A tyrosine, flanked by a phenylalanine and several arginines, marked the largely helical site addressed here on a DUF86 domain-containing protein. The binder was a nanobody. All structures and effects on binding were computed, and none was tested by experiment.

Target sequence: MIDRELVTRKMVLIAADLSTLEAVARKDRASYLASPTDELVAERLLERMIGRMIDINFHVITEAGQPPPADYYESFIRLSRLGALDHEFATRIAGCAGLRNRIVHEYDEIDPARVHEALQSAVEDIPAYLRRINEYLGQAPG

Starting nanobody sequence: QVQLVESGGGLVQVGGSLRLSCVVSGSIFDYYIMGWYRQAPGKRREMVADIFSGGAANYAGSVKGRFTISRDNAKKTSYLQMNNVKPEDTGVYYCRLDSDGDYWGQGTQVTVSS

Numbering ran sequentially along each chain, without an antibody scheme. In the starting model, that tyrosine, target Tyr72, met Asp50, Phe52 and Asn58 of the nanobody's CDR2 loop. CDR1 lay against the target's first helix, while CDR3 formed salt bridges with target Arg44 and Glu47. Each step was compared with the parent sequence, the best design up to that point.

## Step 1: Asp30Ser

Under Asp30Ser, in CDR1, predicted binding was impaired. The aspartate had only grazed target Leu6, yet the serine variant could not be placed reliably on the target. So light a contact did not explain the loss. Asp30 was retained.

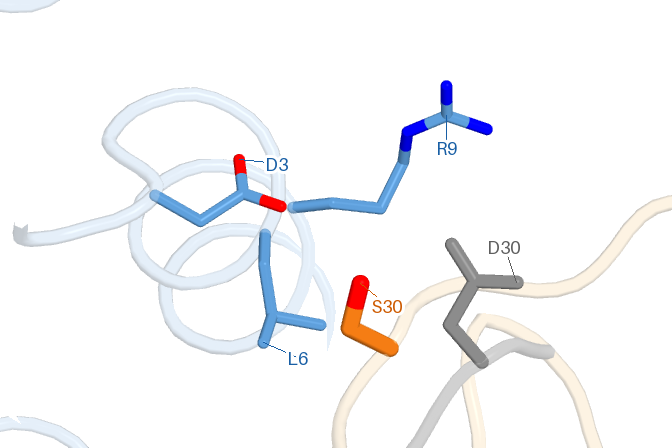
Asp30Ser is shown with the old side chain in gray, the new one in orange, and target Asp3, Leu6 and Arg9 in blue. These views use one predicted model apiece and draw its polar contacts as dashes; the text counts only contacts that most of the models share.

## Step 2: Asp50Glu

The Asp50Glu variant's predicted affinity increased. Glutamate kept this CDR2 position's hydrogen bond to target Tyr72 and salt bridge to target Arg100, and it also packed against the tyrosine. The extra methylene probably improved the fit, although binder Arg44 lost a salt bridge to target Asp108. Glu50 entered the parent sequence.

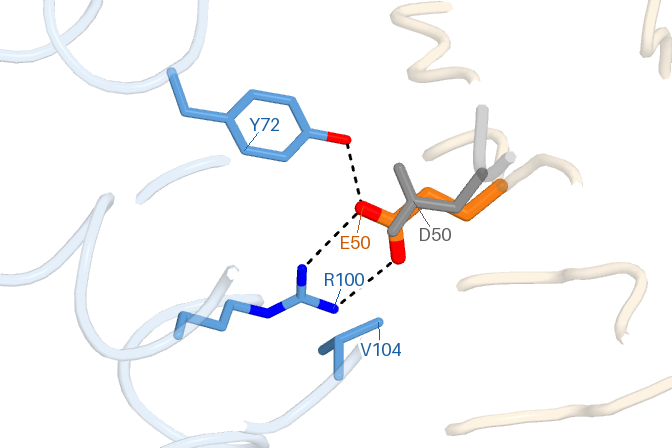
Asp50Glu is shown with target Tyr72, Arg100 and Val104.

## Step 3: Tyr32Glu

With Tyr32Glu in CDR1, the nanobody was expected to bind about as well as before. The tyrosine had no stable partner at this stage, and glutamate merely brushed target Lys10, so little appeared to be gained or lost. The mutation was not adopted.

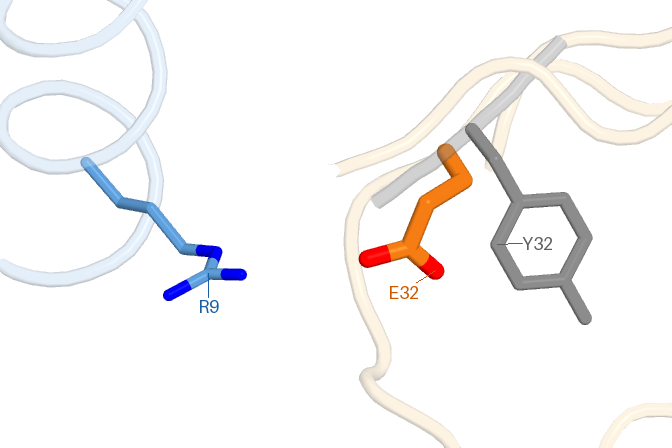
Tyr32Glu is shown with target Arg9.

## Step 4: Phe52Arg

Phe52Arg, in CDR2, rendered the modeled nanobody far less sticky toward the target. The phenyl ring had rested against target Gly51, Ile54, Asp55 and Tyr72, whereas arginine gave no dependable binding arrangement. A positive charge was probably ill suited to this partly nonpolar patch near target Arg100. Phe52 stayed.

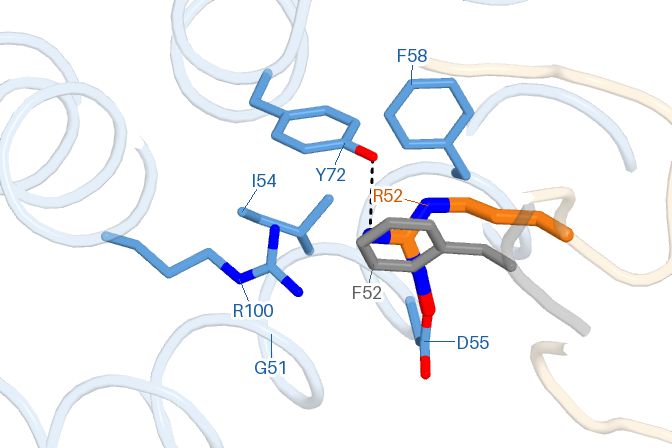
Phe52Arg is shown among target Gly51, Ile54, Asp55, Phe58, Tyr72 and Arg100.

## Step 5: Ala56Gly

Carrying Ala56Gly in CDR2, the nanobody was predicted to bind more readily. Removing the methyl group reduced contact with target Phe58, but binder Asp30 gained a salt bridge to target Lys10. Glycine's backbone freedom may have let the nanobody settle differently. Gly56 joined Glu50 in the parent sequence.

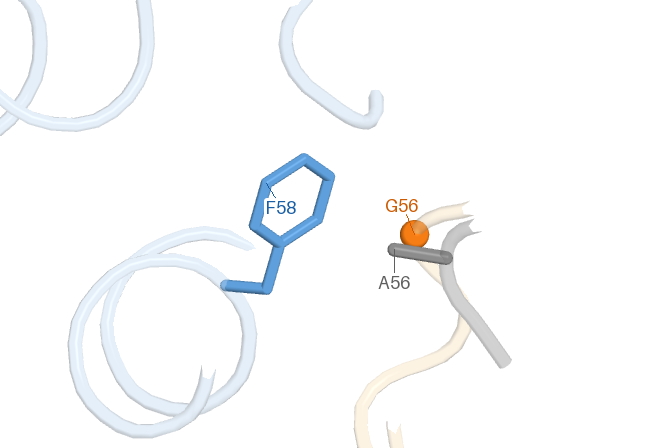
Ala56Gly is shown beside target Phe58.

## Step 6: Phe29Ser, Met34Leu, Glu50Asp and Asp98Leu

Under Phe29Ser, Met34Leu, Glu50Asp and Asp98Leu together, computed binding was impaired. The nanobody adopted a different orientation. Its residue 29 moved from target Arg9 to Val12, and residue 50 left target Tyr72 and Arg100 to pair with Arg4. In CDR3, residue 98 exchanged a salt bridge to target Arg44 for packing against Glu5 and Arg9. Binder residue 34 made no lasting contact in either form. No single mutation could be blamed, and the set was discarded.

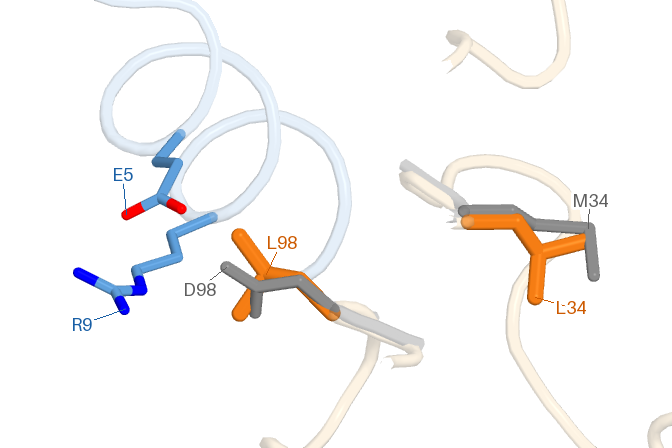
Asp98Leu and Met34Leu are shown with target Glu5 and Arg9, the old binder superimposed on the new pose.

## Step 7: Tyr32Arg

The Tyr32Arg variant's predicted affinity decreased. In the current parent sequence, Tyr32 had come to lie against target Arg52 and Asp55. Arginine only skimmed target Lys10 and Asp55, and binder Asp30 lost its bridge to that lysine. Lost ring packing and added positive charge near basic target residues were both plausible causes. The parent sequence stood.

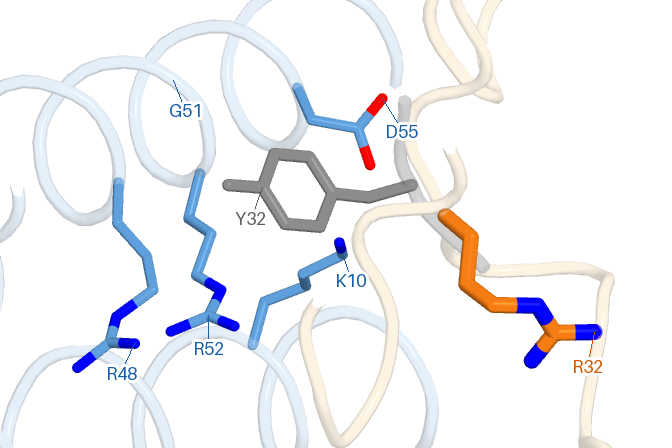
Tyr32Arg is shown with target Lys10, Arg48, Gly51, Arg52 and Asp55.

## Step 8: Phe29Gln

With Phe29Gln in CDR1, the nanobody was expected to bind worse. Phenylalanine had packed against target Arg9, which glutamine scarcely reached. Binder Tyr31, Ile33 and Met47 gained contacts, but Asp30 and Asp98 lost their salt bridges to target Lys10 and Arg44, respectively. An aromatic ring offers arginine a broad face, which may have steadied this arrangement. The mutation was set aside.

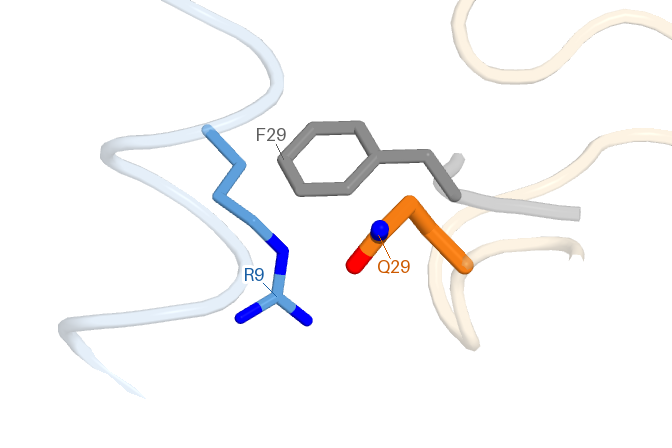
Phe29Gln is shown beside target Arg9.

## Step 9: Asp98Tyr

Asp98Tyr, in CDR3, made the modeled nanobody cling far less well. Aspartate had formed a salt bridge with target Arg44, despite lying near the like charge of target Glu47. Tyrosine made only glancing contact with target Glu47 and Arg48, and binder Asp102 lost its packing against target Arg44. The bulky, neutral ring apparently fitted this charged surface poorly, and Asp98 remained.

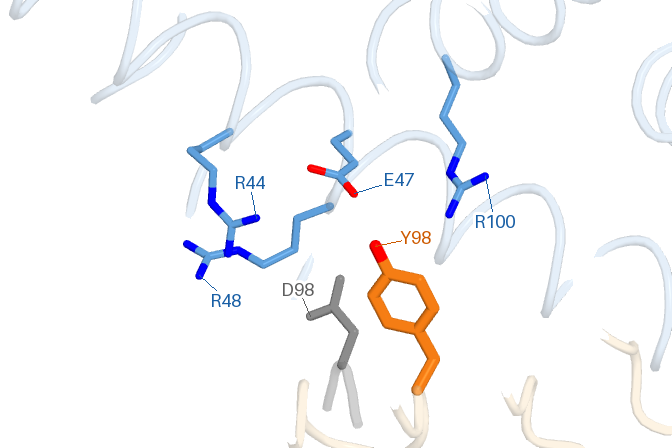
Asp98Tyr is shown with target Arg44, Glu47, Arg48 and Arg100.

## Step 10: Phe29Ser

Carrying Phe29Ser alone, the nanobody was predicted to bind less readily. Packing against target Arg9 gave way to faint contacts with Leu6 and Arg9, and binder Asp30 again lost its salt bridge. Like glutamine, the small, polar serine seemed unable to replace the ring in this setting, and it was not kept.

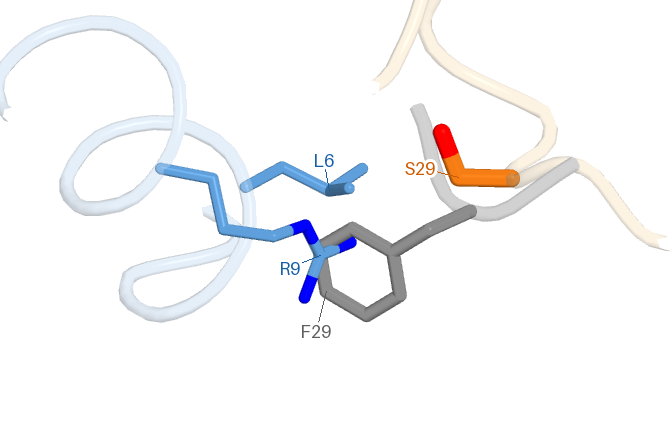
Phe29Ser is shown with target Leu6 and Arg9, the old binder superimposed on the new pose.

## Step 11: Asp102Asn

Under Asp102Asn, in CDR3, predicted binding was severely impaired. Aspartate had lain against target Arg44, whereas asparagine hardly met it. Binder Asp98 also switched its salt bridge from target Arg44 to Arg52, and binder Asp30 lost its own. Because asparagine is nearly the same size as aspartate, the missing negative charge was the likeliest cause. Asp102 was retained.

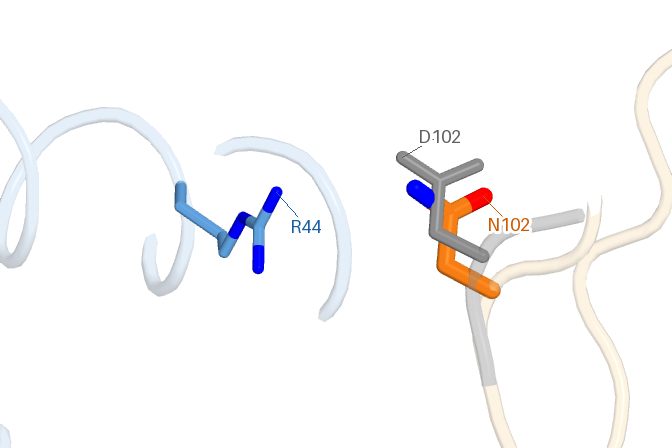
Asp102Asn is shown beside target Arg44.

## Step 12: Asp102Glu

The Asp102Glu variant's computed affinity decreased. Glutamate formed a salt bridge with target Arg44, but binder Asp98 again moved to target Arg52, binder Asp30 lost its bridge, and binder Arg96 approached the like charge of target Arg100. Together with the previous step, this suggested that both charge and short reach mattered at position 102. The parent sequence was unchanged.

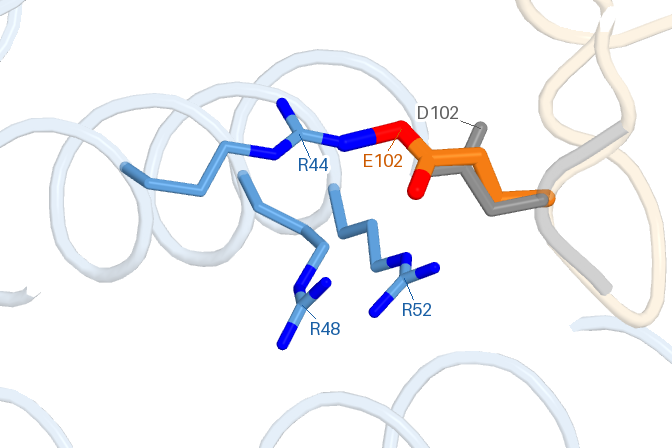
Asp102Glu is shown with target Arg44, Arg48 and Arg52, the old binder superimposed on the new pose.

## Step 13: Tyr32Lys

With Tyr32Lys in place, the nanobody was expected to bind far worse. Tyrosine's packing against target Arg52 and Asp55 was replaced by packing against Leu6, Lys10 and Asp55, so lack of contact did not account for the large drop. As with arginine, positive charge near target Lys10 was probably unfavorable. The mutation was dropped.

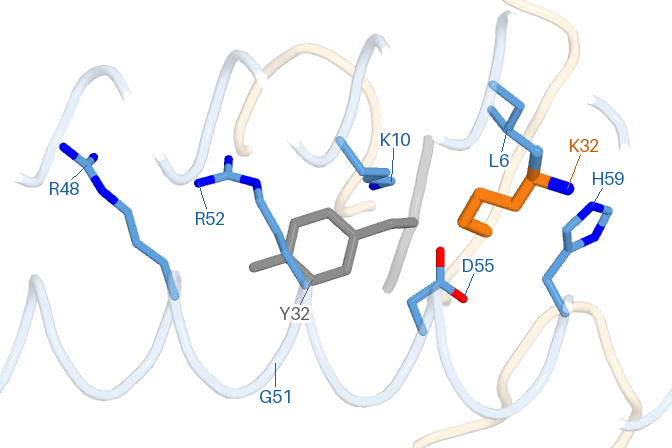
Tyr32Lys is shown with target Leu6, Lys10, Arg48, Gly51, Arg52, Asp55 and His59.

## Step 14: Phe29Gln, Tyr32Glu, Phe52Leu and Gly56Arg

Phe29Gln, Tyr32Glu, Phe52Leu and Gly56Arg together rendered the modeled nanobody stickier toward the target. The binder shifted, leaving Gln29 without a stable partner and Glu32 just grazing target Lys10. In CDR2, Leu52 kept contact with target Tyr72 but exchanged Gly51, Ile54 and Asp55 for Phe58. Binder Arg56 lay against that same phenylalanine and hydrogen-bonded to the backbone of target Pro69 and Ala70.

Elsewhere, binder Asp30 and Asp98 lost their salt bridges, while Ile33 and Asp98 gained packing against target Asp55 and Arg52, respectively. The new CDR2 contacts may have outweighed the losses, but this step could not separate the contributions. All four mutations were carried forward, including Phe29Gln, which had been unfavorable alone.

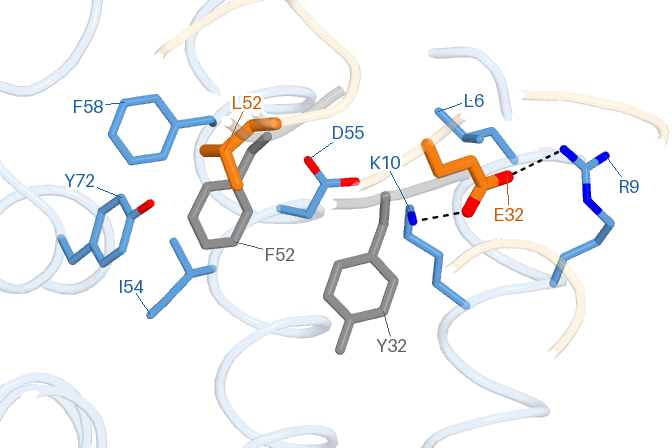
Phe52Leu and Tyr32Glu are shown with target Leu6, Arg9, Lys10, Ile54, Asp55, Phe58 and Tyr72.

## Step 15: Arg56Gly

After the reversion Arg56Gly, the nanobody was predicted to bind less readily. Glycine lost the hydrogen bonds to target Pro69 and Ala70 and most of the contact with Phe58. The binder shifted again, and its Asp98 regained the bridge to target Arg44. This comparison isolated a benefit of Arg56, probably its ability to pack along a ring while donating hydrogen bonds at its tip. Arg56 stayed.

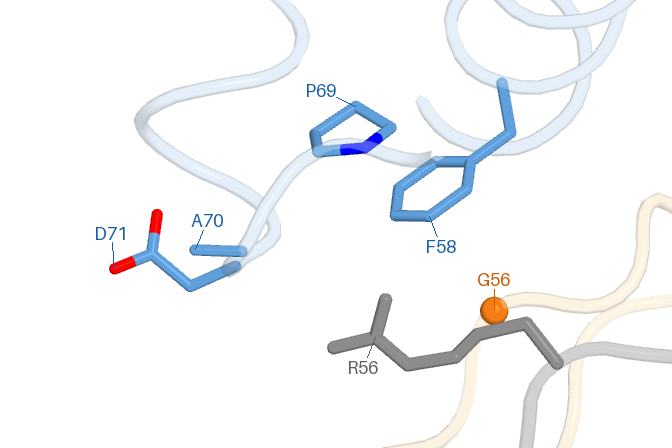
Arg56Gly is shown with target Phe58, Pro69, Ala70 and Asp71.

## Step 16: Ala57Thr

Under Ala57Thr, in CDR2, predicted binding was improved. Neither residue made a persistent target contact, although binder Asp102 gained packing against target Arg48. The local contacts offered no explanation, but the branched threonine may have acted through the shape of the loop. Thr57 was kept.

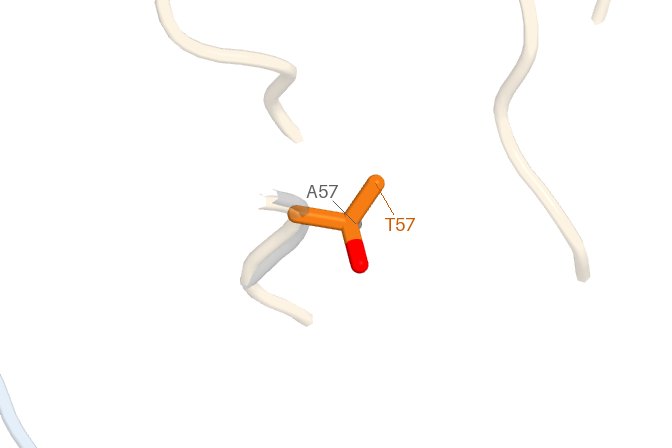
Ala57Thr is shown with no target residue near enough to be drawn.

## The resulting design

The best design came from step 16 and was predicted to bind far better than the starting nanobody. It differed from the start by Phe29Gln, Tyr32Glu, Asp50Glu, Phe52Leu, Ala56Arg and Ala57Thr.

Final nanobody sequence: QVQLVESGGGLVQVGGSLRLSCVVSGSIQDYEIMGWYRQAPGKRREMVAEILSGGRTNYAGSVKGRFTISRDNAKKTSYLQMNNVKPEDTGVYYCRLDSDGDYWGQGTQVTVSS

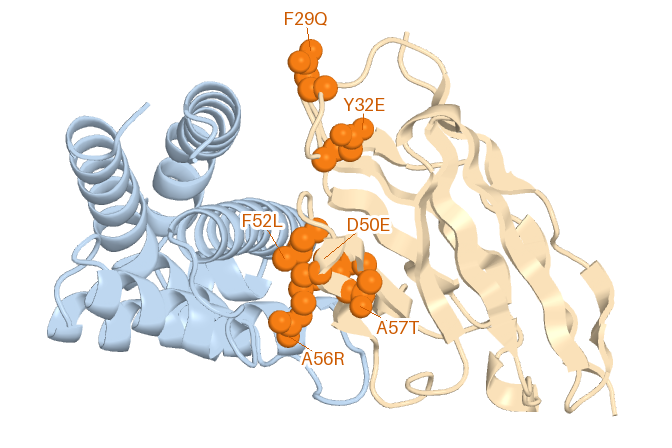
The whole final complex is shown with the target in pale blue, the binder in pale orange, and side chains that differ from the start as orange spheres.

The predictions favored a binder whose CDR2 gathered around target Tyr72 and Phe58. This meant glutamate at position 50 to engage target Tyr72 and Arg100, a hydrophobic side chain at 52, and arginine at 56 to reach the target backbone at Pro69 and Ala70. Threonine at 57 appeared to help indirectly. In CDR3, they favored aspartates at 98 and 102, which finally paired with target Arg52 and Arg48, alongside the unvaried binder Arg96 paired with target Glu47.

The predictions disfavored positive charge at binder positions 32 and 52, a bulky neutral ring at 98, and either a neutral amide or a longer acid at 102. Polar replacements for binder Phe29 were also unfavorable alone, and glutamine was accommodated there only within a combination that gave CDR2 new contacts.